# Antibody Fv substitutions against a PadR-family regulator

A site that mixes helices with charged loops poses a chemical problem: a binder has to cover nonpolar surface while replacing the water it strips from polar groups. The site in this series belonged to an Actinomycetes protein containing a PadR transcription regulator N-terminal domain.

Target sequence: MADGNPQLTPAAFQTLLALAKGRAHGYAIMGFVDEVSGGTDRLGPGTLYRTLGRLVADGLVEEAPDASEDQPHDSRRRYYRLTRAGREVAAREAEFLSRLVAVADQAGLLKRAESA

Starting Fv: VH: EVQLLESGGGLVQPGGSLRLSCAASGFTFSYFQMSWVRQAPGKGLEWVSSITETNGTTYYADSVKGRFTISRDNSKNTLYLQMNSLRAEDTAVYYCARMPLGLDFNPASRPVWGQGTTVTVSS VL: QAVLTQPASLSASPGASASLTCTLRSGIRVTFNPVYWYQQKPGSPPQYLLRYYTDSNKQQGSGVPSRFSGSKDASANAGILLISGLQSEDEADYYCMIDHRLSYVFGGGTKLTVL

In silico complex, binder last:
């Protein structure tokens, strides 16, 4: 992928983070984004599926098999997972944000989090 | 019924090699990430290695990198662990595990453990 | 510092409750990590008990009694396994696990004794 041409929106990056722990369906992704943002940046279904559509088109996310496909109920849930490219893009963005957070911390903009 | 059955354990001298196998049944093997976890006598559980469903991306604990190789054959529903340059500290029961981690909490994707196979590395 | 820390042992009486903790290292937030719990009895492989992310996103293992439950204490940065109505067969080793840095990490385990 071209290195750093498109900037990830907050929703796109948080979606990639949700999938970094493994495959998930849309409701799980929405729940993760709500938890990570502390409820201030909720991802509704419309925004979620537009975001997933762009991430799939960009080759960062792909559809994954539903382990319960042979079950009568919930057999039509779409599950998603990171591609290798998606993991690499998310890692680069995370590294960049980590550097910005370090600068913000030194400038006194952060309430002190739990230290390592 | 989901089942995982390990084999290939045994007694080996330091520096030796062994190949473990895990036969999977009762689920679509190619849908799941698979892992090896070991437990030394009287000790806790230690993750060893994982392999993804289809593209064969592999992950290793630092303690085994360069010595162990995880692989799978989806046509045979079998997971493998090639263990080279074995050391006394590799002595353990080795478990095959299905650990489809992440936020997918579907009952059909819950973690499952095999019965284990014992590897003893001793002169 | 260990990624996951569990007390080595815990004792409780039959019929009482036991609260088993799994504390994540500073820099890893329990809030963002599903916590998995396993039970292991002597001579047997581990058995999956449950996994807990949030109250609306959790899972009980097959056949695991409802007296086993998961939760989190965000202020202590810990996952919690609660076993209520303790029975003698609950005497076992209990391990927590998380996904960390593309690998899986287990706690050291807690030996639960039911006196």
């Amino acid at each position: 992928m071209a290195d750093g041409n498109p900037q990830l929106t907050p929703a796109a990056f948080q979606t990639l983070l949700a999938l970094a722990k493994g495959r998930a369906h849309g409701y799980a992704i929405m729940g993760f984004v709500d938890e990570v943002s502390g409820g201030t940046d909720r991802l509704g279904p419309g925004t979620l599926y537009r975001t997933l559509g762009r991430l799939v088109a960009d080759g960062l996310v792909e559809e994954a098999p539903d382990a319960s496909e042979d079950q009568p109920h919930d057999s039509r849930r779409r599950y998603y997972r990171l591609t290798r490219a998606g993991r690499e893009v998310a890692a680069r963005e995370a590294e960049f944000l980590s550097r910005l957070v370090a600068v913000a911390d030194q400038a006194g903009l952060l309430k002190r989090a739990e230290s390592a | 019924e989901v089942q995982l059955l390990e084999s290939g354990g045994g007694l080996v001298q330091p520096g030796g090699s062994l190949r473990l196998s895990c036969a999977a049944s009762g689920f679509t093997f190619s849908y799941f990430q698979m892992s090896w976890v070991r437990q030394a006598p009287g000790k806790g559980l230690e993750w060893v290695s994982s392999i993804t469903e289809t593209n064969g991306t592999t992950y290793y604990a630092d303690s085994v990198k360069g010595r162990f190789t995880i692989s799978r054959d989806n046509s045979k529903n079998t997971l493998y662990l090639q263990m080279n340059s074995l050391r006394a500290e590799d002595t353990a029961v080795y478990y095959c595990a299905r650990m489809p981690l992440g936020l997918d909490f579907n009952p059909a994707s819950r973690p499952v453990w095999g019965q284990g196979t014992t590897v003893t590395v001793s002169s | 510092q260990a990624v996951l820390t569990q007390p080595a042992s815990l004792s409780a009486s039959p019929g009482a409750s036991a609260s088993l903790t799994c504390t994540l290292r500073s820099g890893i937030r329990v809030t963002f990590n599903p916590v998995y719990w396993y039970q292991q009895k002597p001579g047997s492989p581990p058995q999956y008990l449950l996994r807990y992310y949030t109250d609306s996103n959790k899972q009980q293992g097959s056949g695991v009694p409802s007296r086993f439950s998961g939760s989190k204490d965000a202020s202590a940065n810990a996952g919690i396994l609660l076993i209520s109505g303790l029975q003698s067969e609950d005497e076992a080793d209990y391990y927590c696990m998380i996904d960390h840095r593309l690998s899986y990490v287990f706690g050291g385990g807690t030996k639960l004794t039911v006196l």

All structures and outcomes here reflect a computational prediction of the interface, and none was measured in a lab. The prefixes H: and L: mark the binder's heavy and light chains, and unprefixed residues belong to the target. Numbering is sequential along each chain.

## 1. H:S109L

Here H:S109L lowered predicted binding relative to the start. It replaced a small hydroxyl side chain in CDR-H3 with a larger, nonpolar one. Neither design could be placed reliably on the target, so contacts offered no explanation.

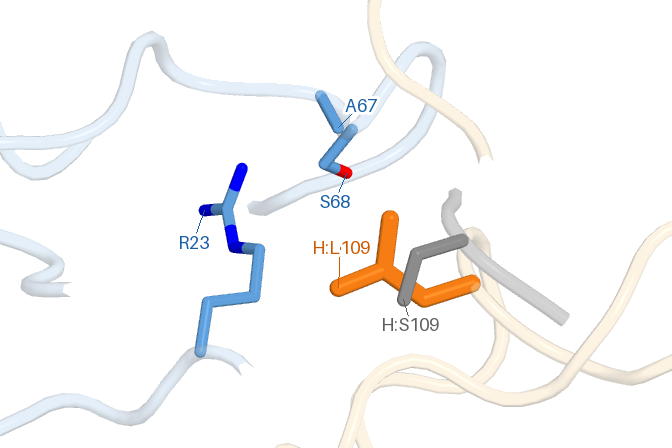
H:S109L with target Arg23, Ala67 and Ser68, showing the old side chain in gray, the new one in orange and target residues in blue. Here and below, any dashes link polar atoms that lie close in one sampled model; the text counts only contacts that most of the models share.

## 2. H:S109T and L:P34A

As for H:S109T with L:P34A, the binder ended up binding worse in the prediction. The pair added a methyl group in CDR-H3 and removed a proline from CDR-L1. The pose remained uncertain, leaving the cause unknown, and the start stayed the running best.

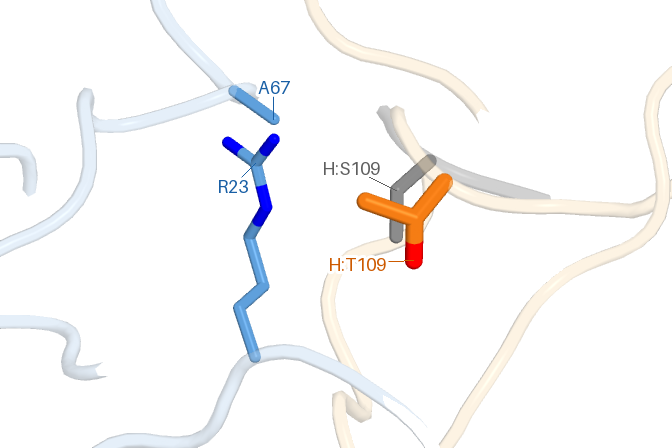
H:S109T with target Arg23 and Ala67.

## 3. H:P100A and L:Y53F

Swapping in H:P100A and L:Y53F gave a stronger predicted binder, which became the running best. A defined pose emerged, in which L:Phe53 of CDR-L2 lay against the target's helical Phe32 and Glu35. H:Ala100 in CDR-H3 made no consistent contact.

Losing the tyrosine hydroxyl may have suited the aromatic patch, or losing proline may have let CDR-H3 rearrange. Neither substitution was tested alone.

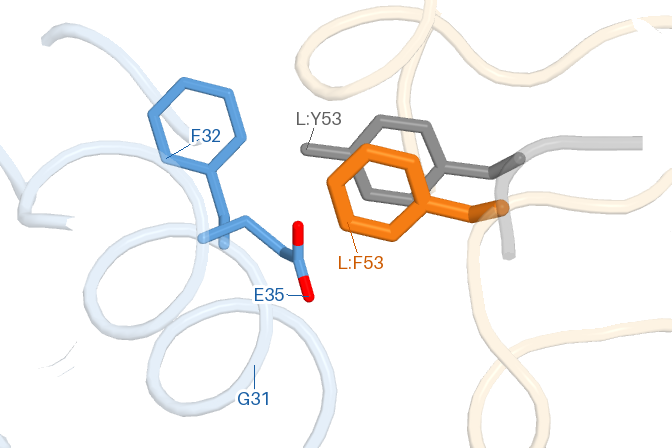
L:Y53F with target Gly31, Phe32 and Glu35.

## 4. H:N106Y and L:L102R

Against the running best, the H:N106Y and L:L102R mutant was predicted to bind far more weakly. H:Asn106 in CDR-H3 had hydrogen-bonded to Asp66 and Tyr79, while L:Leu102 in CDR-L3 had grazed Ala20 and Arg87. The mutant had no dependable pose. Tyrosine may have been too bulky for that polar niche, or the new arginine may have been repelled by Arg87.

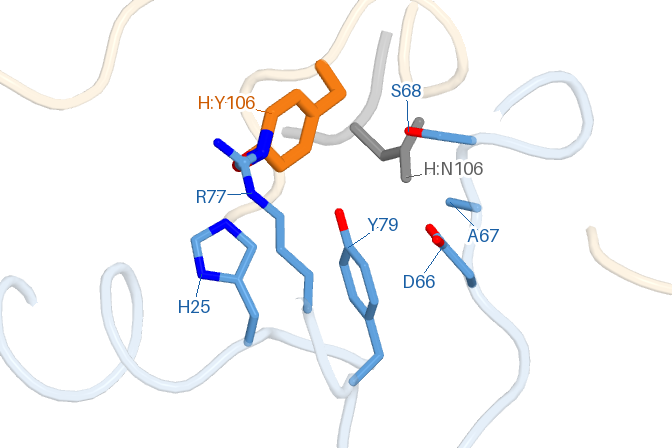
H:N106Y with target residues including Asp66, Ser68 and Tyr79.

## 5. H:T54V and H:N55E

Predicted affinity with H:T54V and H:N55E improved over the running best, and both were carried forward. Neither CDR-H2 position had previously held a steady contact. Now H:Val54 packed against the strand residue Arg81, and H:Glu55 formed a salt bridge with the helical Arg84.

Together these gains plausibly outweighed the loss of hydrogen bonds from H:Asn106 to Tyr79 and from the L:Asp99 backbone to Lys21.

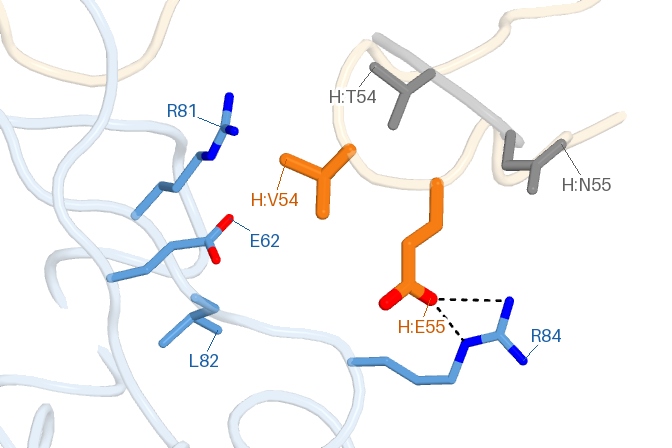
H:T54V and H:N55E with target Glu62, Arg81, Leu82 and Arg84, the old binder overlaid on the new pose.

## 6. H:N106V and L:G27D

The mutant carrying H:N106V and L:G27D was computed to bind the target far worse. H:Asn106 had hydrogen-bonded to Asp66, which a valine side chain cannot do, whereas L:Gly27 in CDR-L1 had made no lasting contact. The pose again became uncertain. This suggested a need for the small polar asparagine, although both of its replacements came with a second substitution.

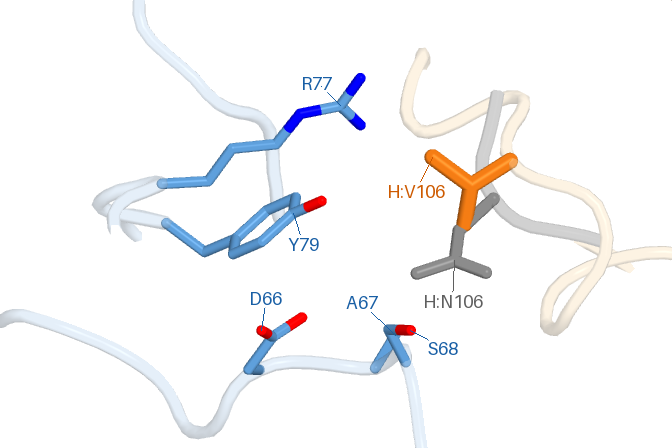
H:N106V with target residues including Asp66, Ser68 and Tyr79.

## 7. H:L103W and L:L102D

Here H:L103W with L:L102D reduced modelled binding. H:Leu103 in CDR-H3 had rested on the helical Ala28 and Phe32. Tryptophan kept Phe32 but met Ala18 and Lys21 instead of Ala28, and L:Asp102 lost the leucine's faint contact with Arg87.

H:Glu53 gained a salt bridge with Arg23, but the backbone hydrogen bond between H:Gly102 and Lys21 disappeared, as did H:Ala108 packing against Ala67. The large ring may have displaced the loop.

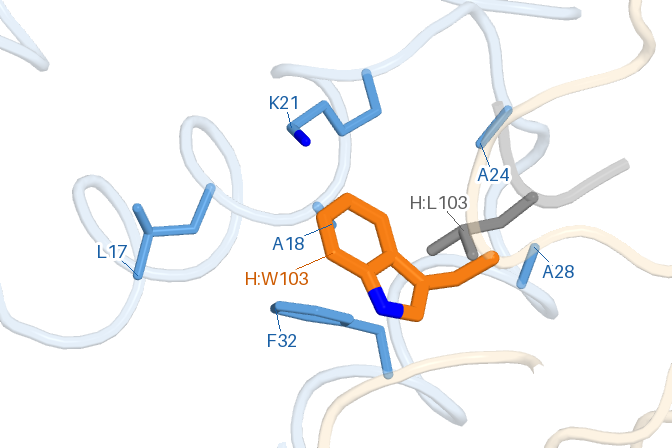
H:L103W with target residues including Ala18, Lys21, Ala28 and Phe32.

## 8. H:F32T and H:D104Q

As for H:F32T with H:D104Q, predicted binding ended up much worse. H:Phe32 in CDR-H1 had covered Ala67, which threonine scarcely reached. H:Asp104 in CDR-H3 had only brushed Arg23 and Tyr79, and glutamine packed against Arg23 but offered no complementary charge.

H:Ala108 also left Ala67, and L:Asp99 traded its salt bridge with Lys21 for a backbone hydrogen bond. Uncovering Ala67 and removing the charge could each have contributed.

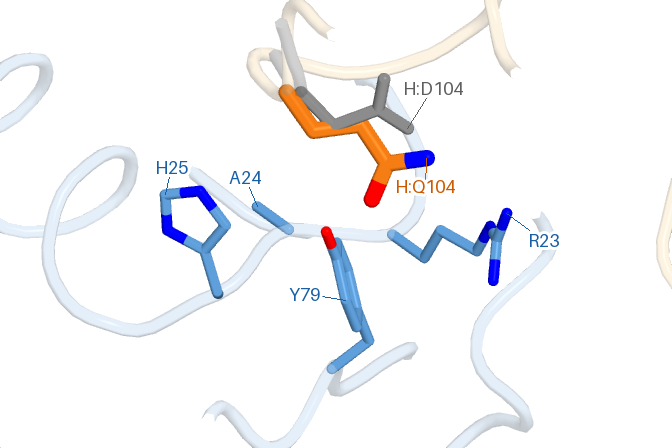
H:D104Q with target Arg23, Ala24, His25 and Tyr79.

## 9. H:Q33R

Introducing H:Q33R left the Fv a stronger predicted binder, and it became the running best. Glutamine at this CDR-H1 position had no stable contact, whereas arginine hydrogen-bonded to the Lys21 backbone. Its length probably brought a donor within reach of the loop's carbonyl.

L:Leu102 now also packed against Lys21, and L:Asp99 exchanged its salt bridge to that lysine for a backbone hydrogen bond. H:Tyr31 lost its packing against Glu69.

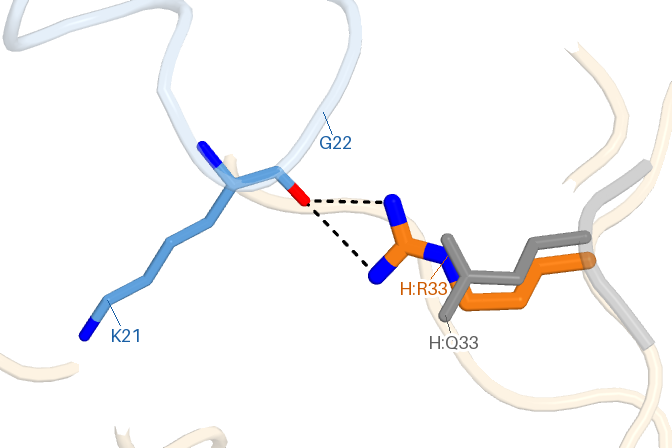
H:Q33R with target Lys21 and Gly22.

## 10. H:F105D

The H:F105D mutant and the running best were predicted to bind about equally, so the substitution was not kept. This CDR-H3 phenylalanine had no persistent contact, while aspartate hydrogen-bonded to His25 and Tyr79 and formed a salt bridge with Arg77.

However, H:Arg33 lost its hydrogen bond to Lys21, and H:Asn106 lost the one it by then made to Ser68. Those losses, and the cost of desolvating a carboxylate, may have cancelled the gains.

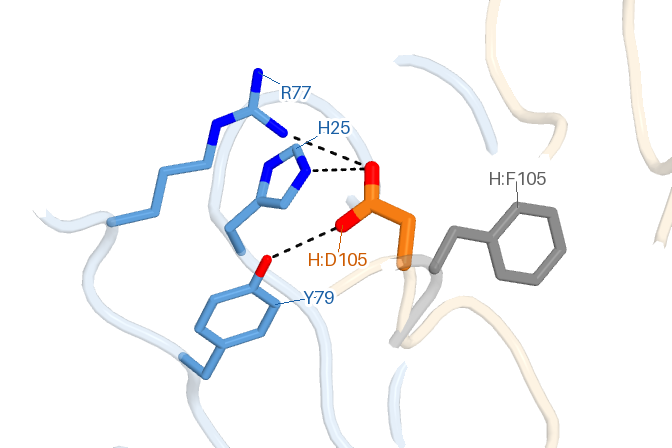
H:F105D with target His25, Arg77 and Tyr79.

## 11. H:F32A and L:D99E

Computed affinity with H:F32A and L:D99E declined sharply from the running best. Alanine gave up the ring's contact with Ala67, while L:Glu99 in CDR-L3 reproduced the aspartate's contacts with Lys21. Hydrogen bonds from H:Tyr31 to Arg23 and H:Asn106 to Ser68 vanished, along with H:Leu103 packing against Ala28. The missing ring seemed the likelier cause, though it was not isolated.

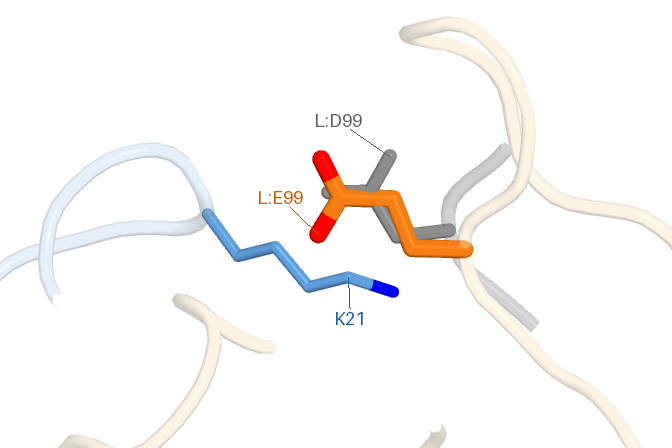
L:D99E with target Lys21.

## 12. H:L103V and H:D104E

The H:L103V and H:D104E mutant bound the target far worse in the prediction. In the running best, H:Asp104 now held Arg23 through both a backbone hydrogen bond and a salt bridge. Glutamate lost these and lay against His25 and Ala28, while the shorter H:Val103 kept Phe32 but lost Ala28. Both substitutions preserved chemical character, which suggested that side-chain length mattered here.

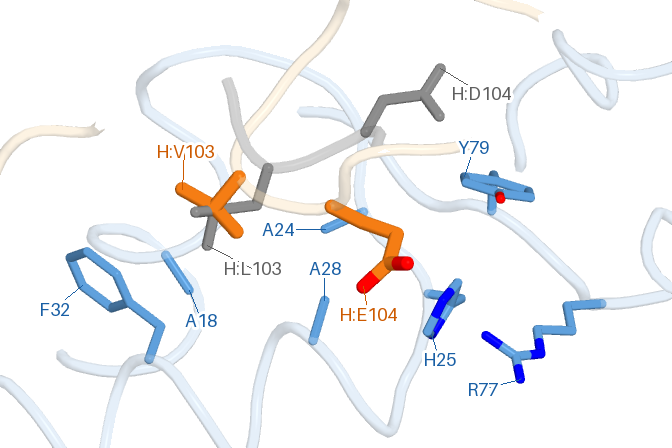
H:D104E and H:L103V with target residues including His25, Ala28 and Phe32.

## 13. L:T31G

Here L:T31G kept predicted binding steady and was not carried forward. Threonine and glycine at this CDR-L1 position both only skimmed Glu35, so the side chain probably contributed little.

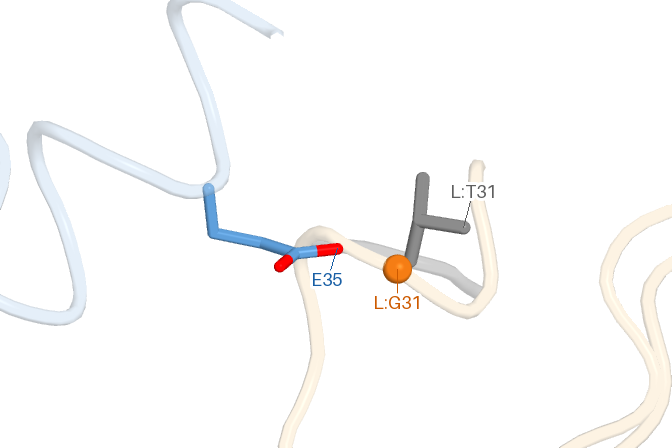
L:T31G with target Glu35.

## 14. H:F32H and L:T31R

As for H:F32H with L:T31R, modelled binding ended up worse. L:Arg31 turned the marginal contact with Glu35 into a salt bridge and a hydrogen bond to its backbone. H:His32, however, only grazed Arg23 and Ala67, where phenylalanine had packed against Ala67.

Despite some gains elsewhere, H:Arg33 and H:Gly102 lost their hydrogen bonds to Lys21, and H:Glu55 no longer packed against Arg84. The smaller, more polar ring may have loosened the heavy chain's fit.

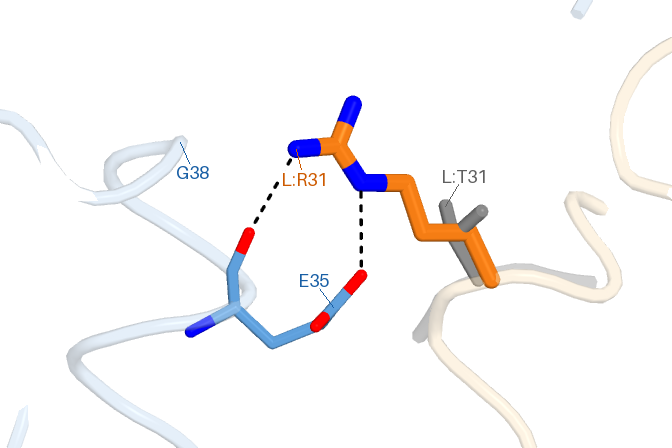
L:T31R with target Glu35 and Gly38.

## 15. L:T31R

Swapping in L:T31R alone left an about equally good predicted binder, and the running best stood. Arginine again formed a salt bridge with Glu35, perhaps too exposed to water to add much. This result pointed to H:F32H as the likely liability in the preceding mutant.

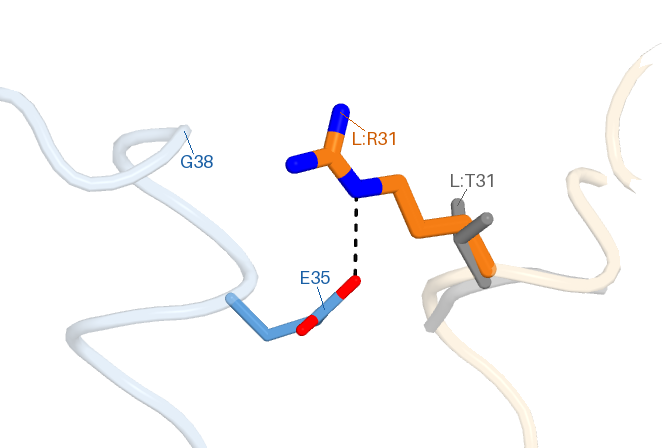
L:T31R with target Glu35 and Gly38.

## The overall best and what the predictions favored

The overall best was mutant 9, carrying H:Q33R, H:T54V, H:N55E, H:P100A and L:Y53F. It had a confidently modelled interface and was predicted to bind far better than the start.

Final Fv: VH: EVQLLESGGGLVQPGGSLRLSCAASGFTFSYFRMSWVRQAPGKGLEWVSSITEVEGTTYYADSVKGRFTISRDNSKNTLYLQMNSLRAEDTAVYYCARMALGLDFNPASRPVWGQGTTVTVSS VL: QAVLTQPASLSASPGASASLTCTLRSGIRVTFNPVYWYQQKPGSPPQYLLRYFTDSNKQQGSGVPSRFSGSKDASANAGILLISGLQSEDEADYYCMIDHRLSYVFGGGTKLTVL

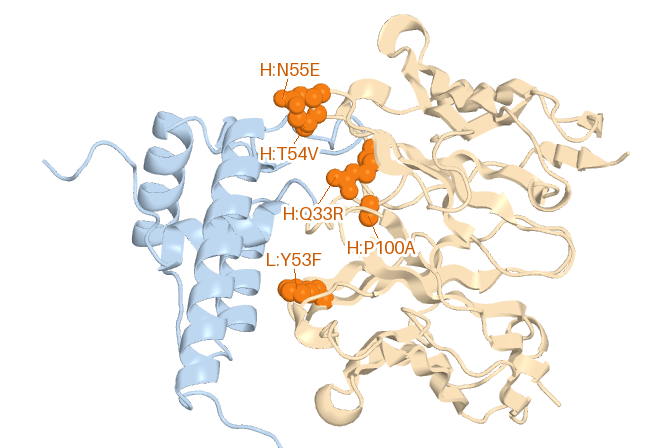
The whole final complex, with the target in pale blue, the binder in pale orange and side chains that differ from the start as orange spheres.

At the target loop from Lys21 to Arg23, the predictions favored hydrogen bonds to the backbone, supplied by the long H:Arg33 side chain and the main chain of H:Gly102 and H:Asp104. That short acid also paired with the Arg23 side chain, while L:Asn33, L:Asp99 and L:Leu102 gathered around Lys21. The loop from Asp66 to Ser68 appeared to prefer a nonpolar aromatic ring at H:32 and a small amide at H:106.

On the helical face, the favored designs set H:Leu103 and L:Phe53 against target Phe32. They also placed a compact nonpolar H:Val54 by Arg81 and an acidic H:Glu55 by Arg84, and carried alanine at H:100. Most of these preferences were inferred from paired substitutions.

The predictions argued against shrinking H:Phe32, resizing H:Leu103 or H:Asp104, and putting bulky or nonpolar residues at H:106. Extra salt bridges from H:105 or L:31 brought no clear predicted gain, so a new contact was best judged by its effect on the whole interface.